# Antibody design against a Micromonospora flavin reductase

The target is flavin reductase from Micromonospora, possibly a single domain of it: MIARPRPHLPMRPAWLCRNCAAPWPCGPAQLALAAEFYGHSIALAFYLAASMQEAIDDAYGLGLCPDLPALHARFLGWLSLARRSHR

The starting antibody Fv, numbered sequentially along each chain, is: VH: EVQLVESGGGLVKPGGSLKLSCAASGFTFSKYAMSWVRQTPEKRLEWVATITSDGNKKYYPDSVKGRFTISRDNAKNSLYLQMSSLRSEDTAMYYCARITKLLGFIELMEYWGQGTSVTVSS VL: EIVLTQSPALMAASPGEKVTITCSVSLSSRYSLLFWYQQKSETSPKPWIYGAFILFSGVPVRFSGSGSGTSYSLTISSMEAEDAATYYCQQLSKRTRTFGGGTKLEIK

The two are predicted to dock like this:
Amino acid sequence: MIARPRPHLPMRPAWLCRNCAAPWPCGPAQLALAAEFYGHSIALAFYLAASMQEAIDDAYGLGLCPDLPALHARFLGWLSLARRSHR
Amino acid sequence: EVQLVESGGGLVKPGGSLKLSCAASGFTFSKYAMSWVRQTPEKRLEWVATITSDGNKKYYPDSVKGRFTISRDNAKNSLYLQMSSLRSEDTAMYYCARITKLLGFIELMEYWGQGTSVTVSS
Amino acid sequence: EIVLTQSPALMAASPGEKVTITCSVSLSSRYSLLFWYQQKSETSPKPWIYGAFILFSGVPVRFSGSGSGTSYSLTISSMEAEDAATYYCQQLSKRTRTFGGGTKLEIK
Repeated sequence: MIARPRPHLPMRPAWLCRNCAAPWPCGPAQLALAAEFYGHSIALAFYLAASMQEAIDDAYGLGLCPDLPALHARFLGWLSLARRSHR
Repeated sequence: EVQLVESGGGLVKPGGSLKLSCAASGFTFSKYAMSWVRQTPEKRLEWVATITSDGNKKYYPDSVKGRFTISRDNAKNSLYLQMSSLRSEDTAMYYCARITKLLGFIELMEYWGQGTSVTVSS
Repeated sequence: EIVLTQSPALMAASPGEKVTITCSVSLSSRYSLLFWYQQKSETSPKPWIYGAFILFSGVPVRFSGSGSGTSYSLTISSMEAEDAATYYCQQLSKRTRTFGGGTKLEIK
């Protein structure tokens, strides 16, 4: 029996990938989300915006001061680039 | 190279006061939050204070709140700990530490000085 | 009120042995992060593991971290002489930093 690949899901409150330890969404998570939300790009954007808000809330719950522009670029910035890569 | 050098430790009687200093070099001091951590003779590590990079917010455990004050002078690349109403349980090696923000928000005490010794004894 | 209990307080291991050090947290919080530090004799602590399982830069891959909630572990897959040190866990929760009592690891 072939073991299933470990999913690339975030570990809260650090928001690191449980599989590869990279900041979530990691590269494989981005690919998986793009596939899951194929044809539903607005829904994906809402999902990632909600996830980003959860990460912001977690940072404040830890008593930390998150870098909001960096989090925005991390969670949402790849969506524009991914659409352009259709060339 | 990041360097943190503590000074100002010594022998002091219970109830006394002492001011510790930490001289920072090798990085832009004003960009980093800083902490004091002490290590008791029993080798226990205890967090003592944290100050934000701009100096506007300061945090303490209940064990030292009201007795210790952390401060910084960004123009002099210096961190301070003013200790008052000292007790025998405050006897420890005092380290300053630079806090590094990893991944946009994870705060880690990455660089530590060599420490300065404080002994509170009659 | 948060207490981190490390076990064992002292242990020894021969070269090549697997070593596991545990850290129990008295109170679990959604808003907490777990760290490990290594301290060698006469030196200050060094960051070793952050986010419970991520190795700090320069840490040998024979080290790993695991756990969640109230129970965490640091594991050395194959003990080497240079790994002899004291290891501390540390929790960050609501700007409060709490350390475990330490585990002194000696080479046999």

All structures and effects on binding described here are computed, resting on a structure prediction model's assessment of the interface rather than on measurement.

## Round 1. Heavy-chain position 104

With aspartate in place of heavy-chain Gly104, in CDR-H3, predicted binding is essentially unchanged. The swap adds a negative charge and restricts a flexible backbone, but neither version settles reliably on the target, so there are no contacts to compare. The starting sequence remains the working design.

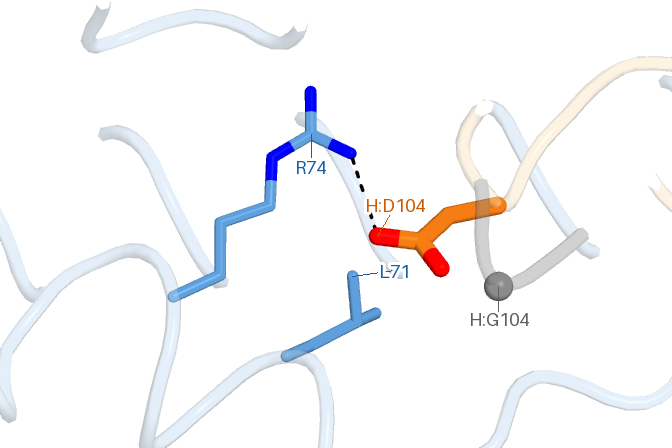
Aspartate in place of heavy-chain Gly104, shown with target Leu71 and Arg74; in close-ups the old side chain is gray, the new one orange and the target's residues blue. In every panel, a dashed line is a polar contact in that particular model; the description keeps to bonds found in a majority of the models.

## Round 2. Light-chain position 51

Methionine in place of light-chain Gly51, in CDR-L2, is predicted to destabilize the complex. A long side chain could crowd a site that previously held none, but the placement on the target is uncertain both before and after, leaving the cause unknown. Gly51 stays.

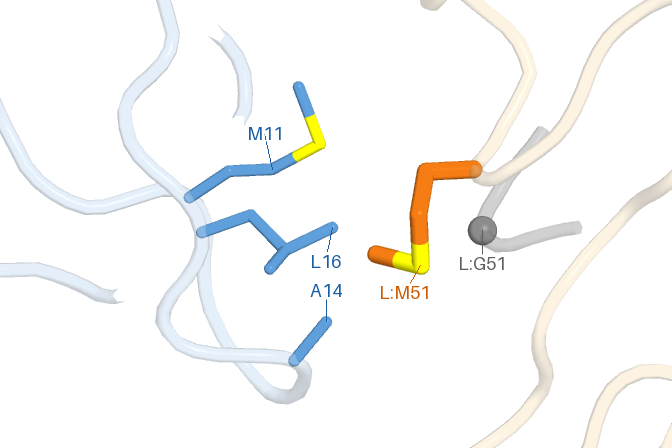
Methionine in place of light-chain Gly51, shown with target Met11, Ala14 and Leu16.

## Round 3. Light-chain position 95

Glycine replaces light-chain Arg95, in CDR-L3, and predicted affinity increases. The antibody now adopts a well-defined pose, in which the backbone of Gly95 forms a hydrogen bond with the backbone of target Leu62, at the end of a helix. Such a bond requires the main chains to come close together. Glycine probably permits this through its small size and its ability to take backbone angles that are difficult for other residues. This variant becomes the working design.

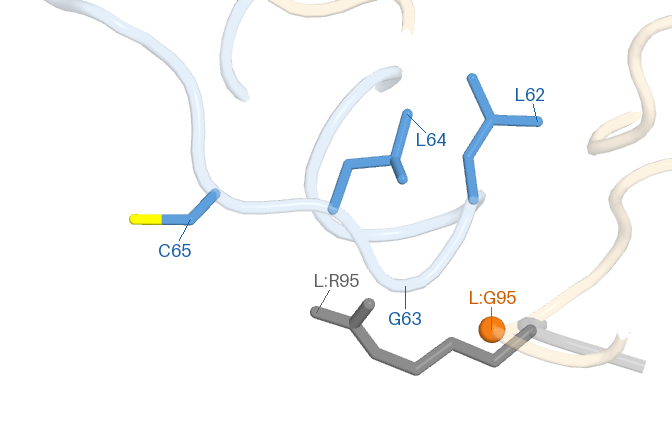
Glycine in place of light-chain Arg95, shown with target Leu62, Gly63, Leu64 and Cys65.

## Round 4. Light-chain position 54

An antibody with tryptophan in place of light-chain Ile54, in CDR-L2, is predicted to bind more weakly. Isoleucine rests against target Leu16, while tryptophan reaches Met11 and Ala21 as well. Heavy-chain Ile106 also gains contact with target Ala14 and Leu16, and light-chain Leu33 with Pro13.

Against these gains, heavy-chain Phe105 loses target Leu62, and light-chain Phe53 loses Leu16. The large ring may shift its neighbors into a poorer fit, so added contact need not mean a better interface. Ile54 is retained.

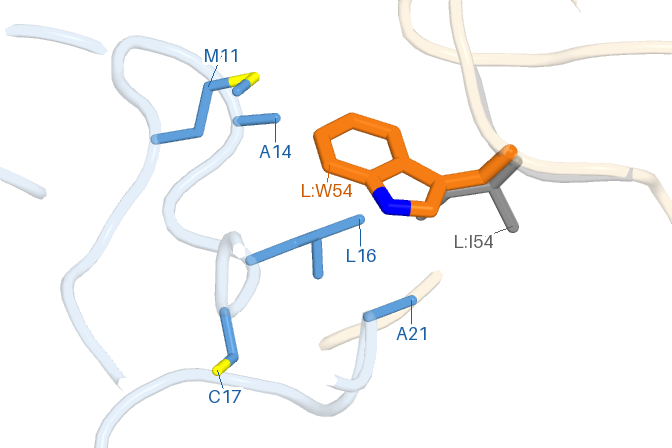
Tryptophan in place of light-chain Ile54, with the old binder overlaid on the new pose, shown with target Met11, Ala14, Leu16, Cys17 and Ala21.

## Round 5. Light-chain position 30

Lysine in place of light-chain Arg30, in CDR-L1, leaves computed binding about level. Both side chains are long and positively charged, and each only grazes target Pro13. A conservative swap at the edge of the interface has little to disturb, and the working design keeps its arginine.

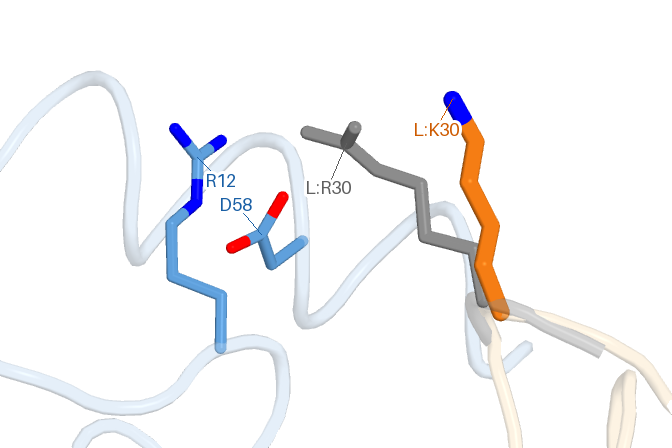
Lysine in place of light-chain Arg30, shown with target Arg12 and Asp58.

## Round 6. Heavy-chain position 105

When aspartate stands in place of heavy-chain Phe105, in CDR-H3, predicted affinity decreases sharply. The phenylalanine ring lies among target Ala14, Ala59, Leu62, Pro66 and Leu71, a hydrophobic patch assembled from loops and helices. With aspartate, the complex no longer has a dependable pose. A short, charged side chain cannot cover this surface and is costly to remove from water, which suggests that the ring serves as an anchor. The swap is discarded.

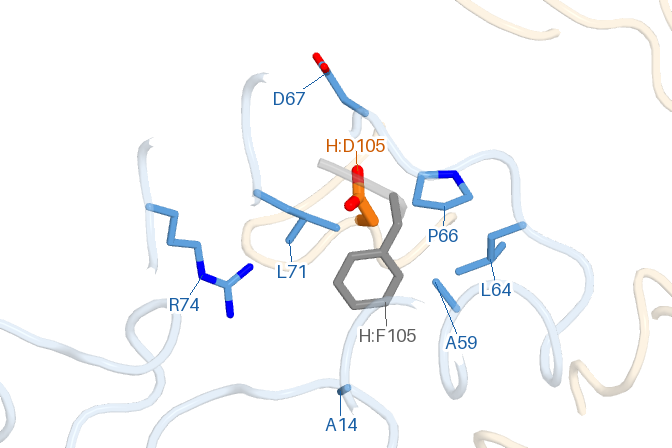
Aspartate in place of heavy-chain Phe105, shown with target residues including Ala14, Ala59, Pro66 and Leu71.

## Round 7. Light-chain position 95

With phenylalanine in place of light-chain Gly95, predicted binding is much weaker. Glycine's backbone hydrogen bond to target Leu62 gives way to an uncertain placement of the whole antibody. Arginine and phenylalanine differ greatly in chemistry, yet neither supports a defined pose, so their shared bulk or reduced backbone freedom is the likely obstacle. Gly95 is kept.

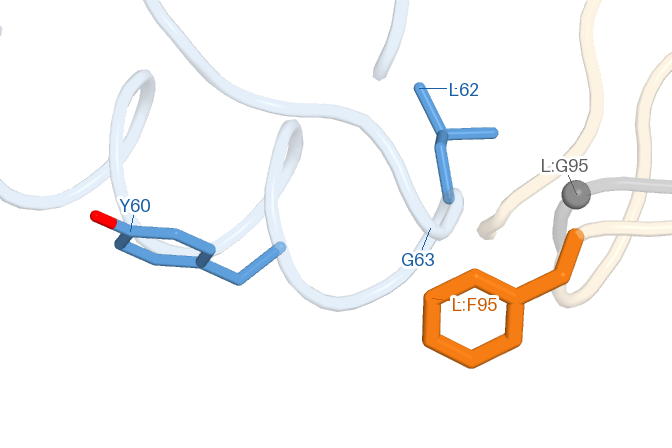
Phenylalanine in place of light-chain Gly95, shown with target Tyr60, Leu62 and Gly63.

## Round 8. Heavy-chain position 104 and light-chain position 54

Aspartate in place of heavy-chain Gly104, together with alanine in place of light-chain Ile54, is predicted to stabilize the complex. Gly104 has a backbone hydrogen bond with target Asp67. Asp104 instead lies against Leu71 and forms a salt bridge with Arg74, pairing opposite charges on a target helix. Ala54 only brushes Leu16 and Ala21, where isoleucine sits firmly against Leu16.

The surroundings adjust too. Heavy-chain Leu103 gains target Leu16, heavy-chain Phe105 trades Leu62 and Pro66 for Ala55 and Arg74, and light-chain Leu92 loses Leu64. The salt bridge and the extra room at position 54 could each help, but their effects cannot be separated, and the same aspartate makes no evident difference in the undocked background of round 1. Both swaps enter the working design.

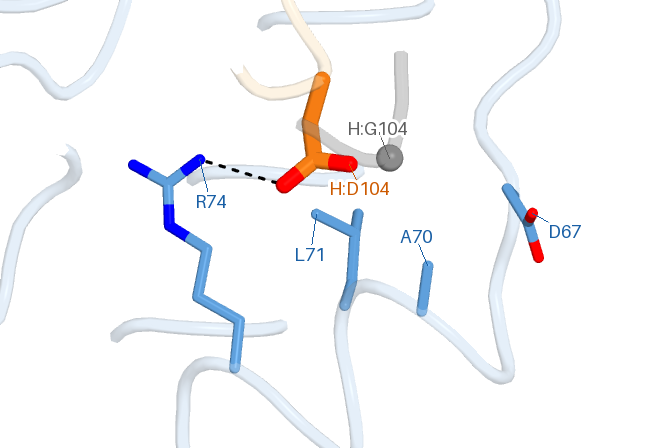
Aspartate in place of heavy-chain Gly104, shown with target Asp67, Ala70, Leu71 and Arg74.

## Round 9. Heavy-chain position 103

Computed binding goes up substantially with alanine in place of heavy-chain Leu103, in CDR-H3. Alanine gives up leucine's contact with target Leu16 but still rests on Pro23 and still hydrogen-bonds to Arg74 through its backbone.

The gains appear next door. Heavy-chain Asp104 acquires the backbone hydrogen bond with target Asp67 and a contact with Ala70, while heavy-chain Phe105 leaves Ala55 and Arg74 and returns to Pro66. The smaller side chain seems to let the loop seat itself better, allowing Asp104 to hold its salt bridge and backbone bond at once. Ala103 is carried forward.

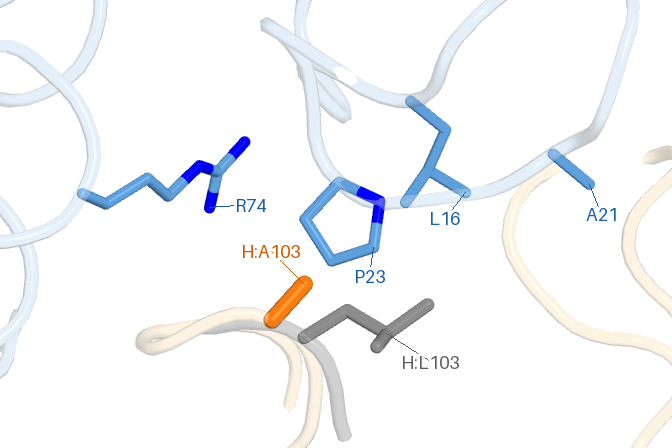
Alanine in place of heavy-chain Leu103, shown with target Leu16, Ala21, Pro23 and Arg74.

## Round 10. Light-chain position 30

Putting aspartate in place of light-chain Arg30 makes no appreciable difference to predicted affinity. Like arginine and lysine, it makes only glancing contact with target Pro13. Since even charge reversal is tolerated, this position probably contributes little to recognition. The working design is unchanged.

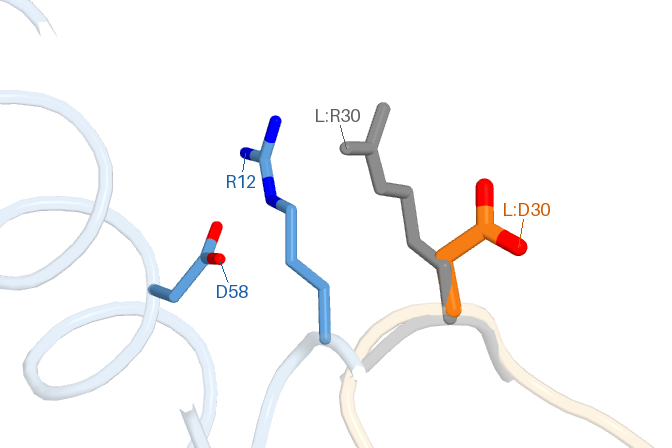
Aspartate in place of light-chain Arg30, shown with target Arg12 and Asp58.

## Round 11. Heavy-chain position 105

Glycine in place of heavy-chain Phe105 is predicted to destabilize the complex severely. In the working design, the ring contacts target Ala14, Trp15, Ala59, Leu62, Pro66 and Leu71, whereas glycine merely skims Leu62 and Leu64. No charge is introduced this time, so losing the hydrophobic side chain appears damaging in itself, perhaps compounded by a looser loop. Phe105 stays.

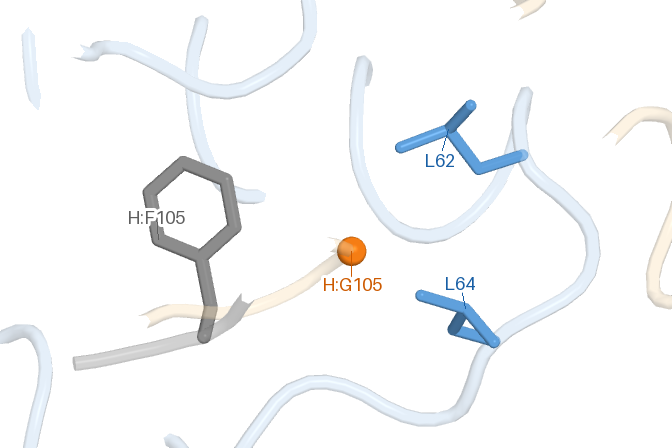
Glycine in place of heavy-chain Phe105, with the old binder overlaid on the new pose, shown with target Leu62 and Leu64.

## Round 12. Heavy-chain position 105

With leucine in place of heavy-chain Phe105, the antibody is predicted to bind more weakly. Leucine preserves the contacts with target Ala14 and Pro66 but loses Trp15, Ala59, Leu62 and Leu71. The penalty is milder than for aspartate or glycine, consistent with hydrophobic character doing part of the work and the broad, flat ring being needed to span the patch. The swap is not adopted.

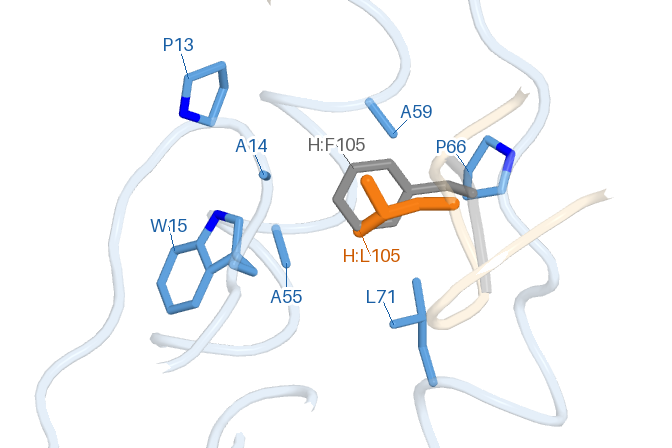
Leucine in place of heavy-chain Phe105, shown with target residues including Ala14, Trp15, Ala59, Pro66 and Leu71.

## Round 13. Light-chain position 50

Methionine takes the place of light-chain Tyr50, a framework residue beside CDR-L2, and computed binding goes down steeply. Tyrosine lies against target Leu16, while methionine finds no lasting contact with the target.

The gains of round 9 also unwind. Heavy-chain Asp104 loses its backbone bond with target Asp67 and its contact with Ala70, and heavy-chain Phe105 moves from Pro66 back to Ala55 and Arg74. The rigid tyrosine ring may therefore both cover Leu16 and help position CDR-H3. Tyr50 remains in the working design.

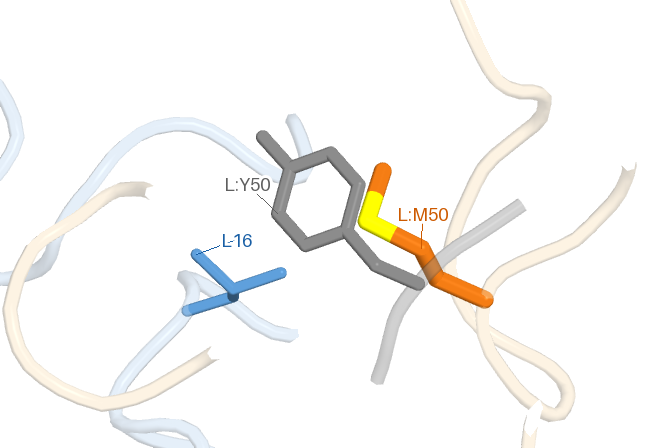
Methionine in place of light-chain Tyr50, shown with target Leu16.

## Round 14. Heavy-chain positions 103 and 104

Leucine in place of heavy-chain Ala103 and glycine in place of heavy-chain Asp104 restore the starting CDR-H3, and predicted binding is weaker. Position 103 keeps its contact with target Pro23 and its backbone bond to Arg74. Gly104 keeps the backbone bond with Asp67 but loses Ala70, Leu71 and the Arg74 salt bridge. Heavy-chain Ile106 also parts from target Leu16.

Losing the salt bridge is a plausible cost, but round 9 shows that leucine alone is unfavorable, so this result does not establish a separate benefit from aspartate. Ala103 and Asp104 both stay.

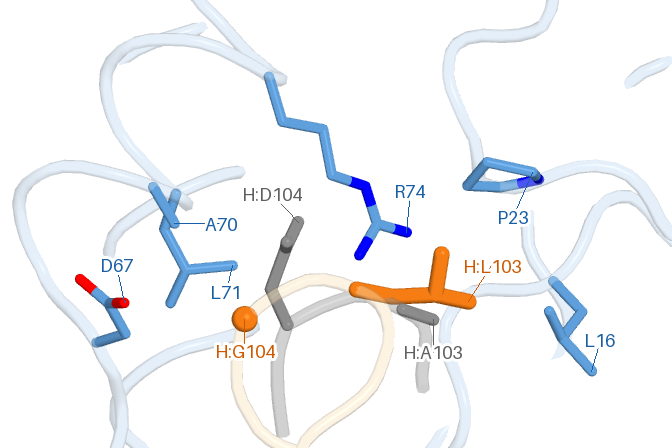
Leucine in place of heavy-chain Ala103 and glycine in place of heavy-chain Asp104, shown with target Leu16, Pro23, Asp67, Ala70, Leu71 and Arg74.

## Round 15. Light-chain position 31

Predicted affinity holds roughly steady with arginine in place of light-chain Tyr31, in CDR-L1. Tyrosine lies along a target helix, touching Asp58, Gly61 and Leu62. Arginine keeps Asp58 and Gly61 and adds a salt bridge to Asp58, but it loses Leu62 and brings its positive charge near target Arg12. These gains and costs may cancel. The working design retains Tyr31.

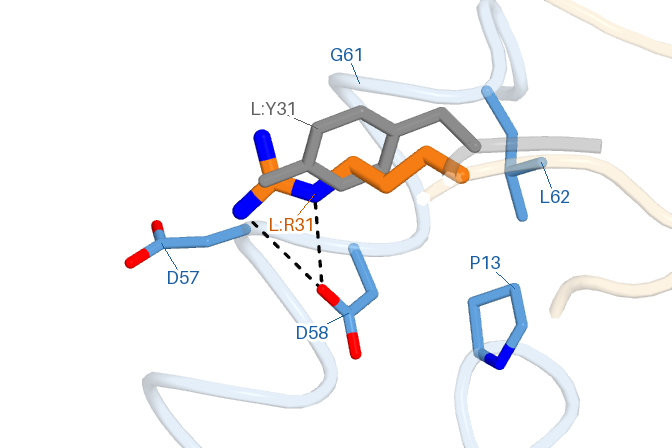
Arginine in place of light-chain Tyr31, shown with target Pro13, Asp57, Asp58, Gly61 and Leu62.

## Round 16. Heavy-chain position 106 and light-chain position 54

Tyrosine in place of heavy-chain Ile106, in CDR-H3, combined with phenylalanine in place of light-chain Ala54, greatly decreases predicted affinity. Tyr106 meets target Ala14 and Leu16, just as isoleucine does, and Phe54 presses on Leu16 and Ala21, which alanine scarcely reaches.

Elsewhere, heavy-chain Phe105 gains target Leu64, but heavy-chain Ala103 loses Pro23, light-chain Leu33 loses Pro13, and light-chain Tyr50 loses Leu16. The added rings may overcrowd the space around Leu16. This would agree with round 4, although neither swap can be blamed individually. Neither is kept.

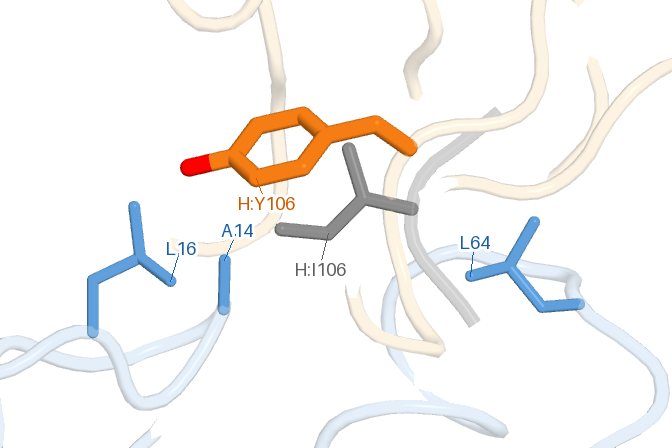
Tyrosine in place of heavy-chain Ile106, shown with target Ala14, Leu16 and Leu64.

## The final design and the target's preferences

The best design overall is the one reached in round 9: VH: EVQLVESGGGLVKPGGSLKLSCAASGFTFSKYAMSWVRQTPEKRLEWVATITSDGNKKYYPDSVKGRFTISRDNAKNSLYLQMSSLRSEDTAMYYCARITKLADFIELMEYWGQGTSVTVSS VL: EIVLTQSPALMAASPGEKVTITCSVSLSSRYSLLFWYQQKSETSPKPWIYGAFALFSGVPVRFSGSGSGTSYSLTISSMEAEDAATYYCQQLSKGTRTFGGGTKLEIK

It differs from the start by heavy-chain Ala103 and Asp104 and light-chain Ala54 and Gly95. It has a confidently modelled interface and is predicted to bind far more tightly than the starting antibody.

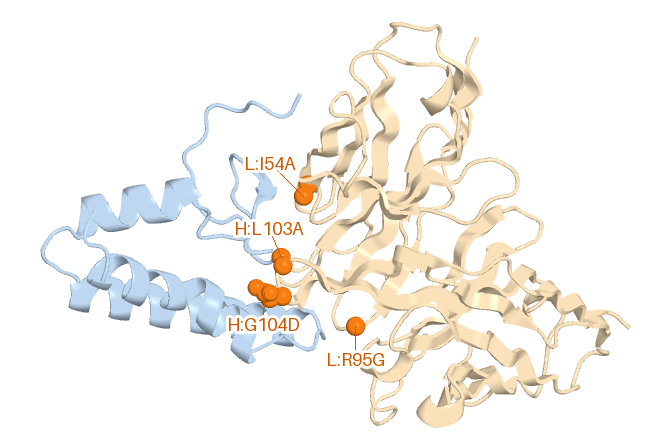
The whole final complex, with the target in pale blue, the binder in pale orange and the side chains that differ from the start as orange spheres.

The predictions favor a broad aromatic side chain at heavy-chain position 105, where phenylalanine spans the target's hydrophobic patch of Ala14, Trp15, Ala59, Leu62, Pro66 and Leu71. Beside it, they favor a small residue at heavy-chain 103, against target Pro23. Aspartate at heavy-chain 104 complements target Arg74, though its own contribution is unresolved. On the light chain, they favor glycine at 95, allowing backbone pairing with target Leu62, and tyrosine at 50, against target Leu16.

Other modelled contacts support this core. Heavy-chain Lys101 hydrogen-bonds to the backbone of target Cys65, and light-chain Lys94 to that of Leu62. Heavy-chain Glu107 and light-chain Leu92 meet Leu64, while heavy-chain Ile106 and light-chain Leu33 and Phe53 cover the target's N-terminal stretch. Light-chain position 30 tolerates either charge, and position 31 accepts tyrosine or arginine.

The predictions argue against shrinking or charging heavy-chain Phe105, exchanging light-chain Tyr50 for a flexible side chain, placing bulk at light-chain 95 or heavy-chain 103, and adding large rings around target Leu16, notably at light-chain 54. What they favor is a well-fitted aromatic anchor, with small residues wherever the antibody's loops need to lie close to the target.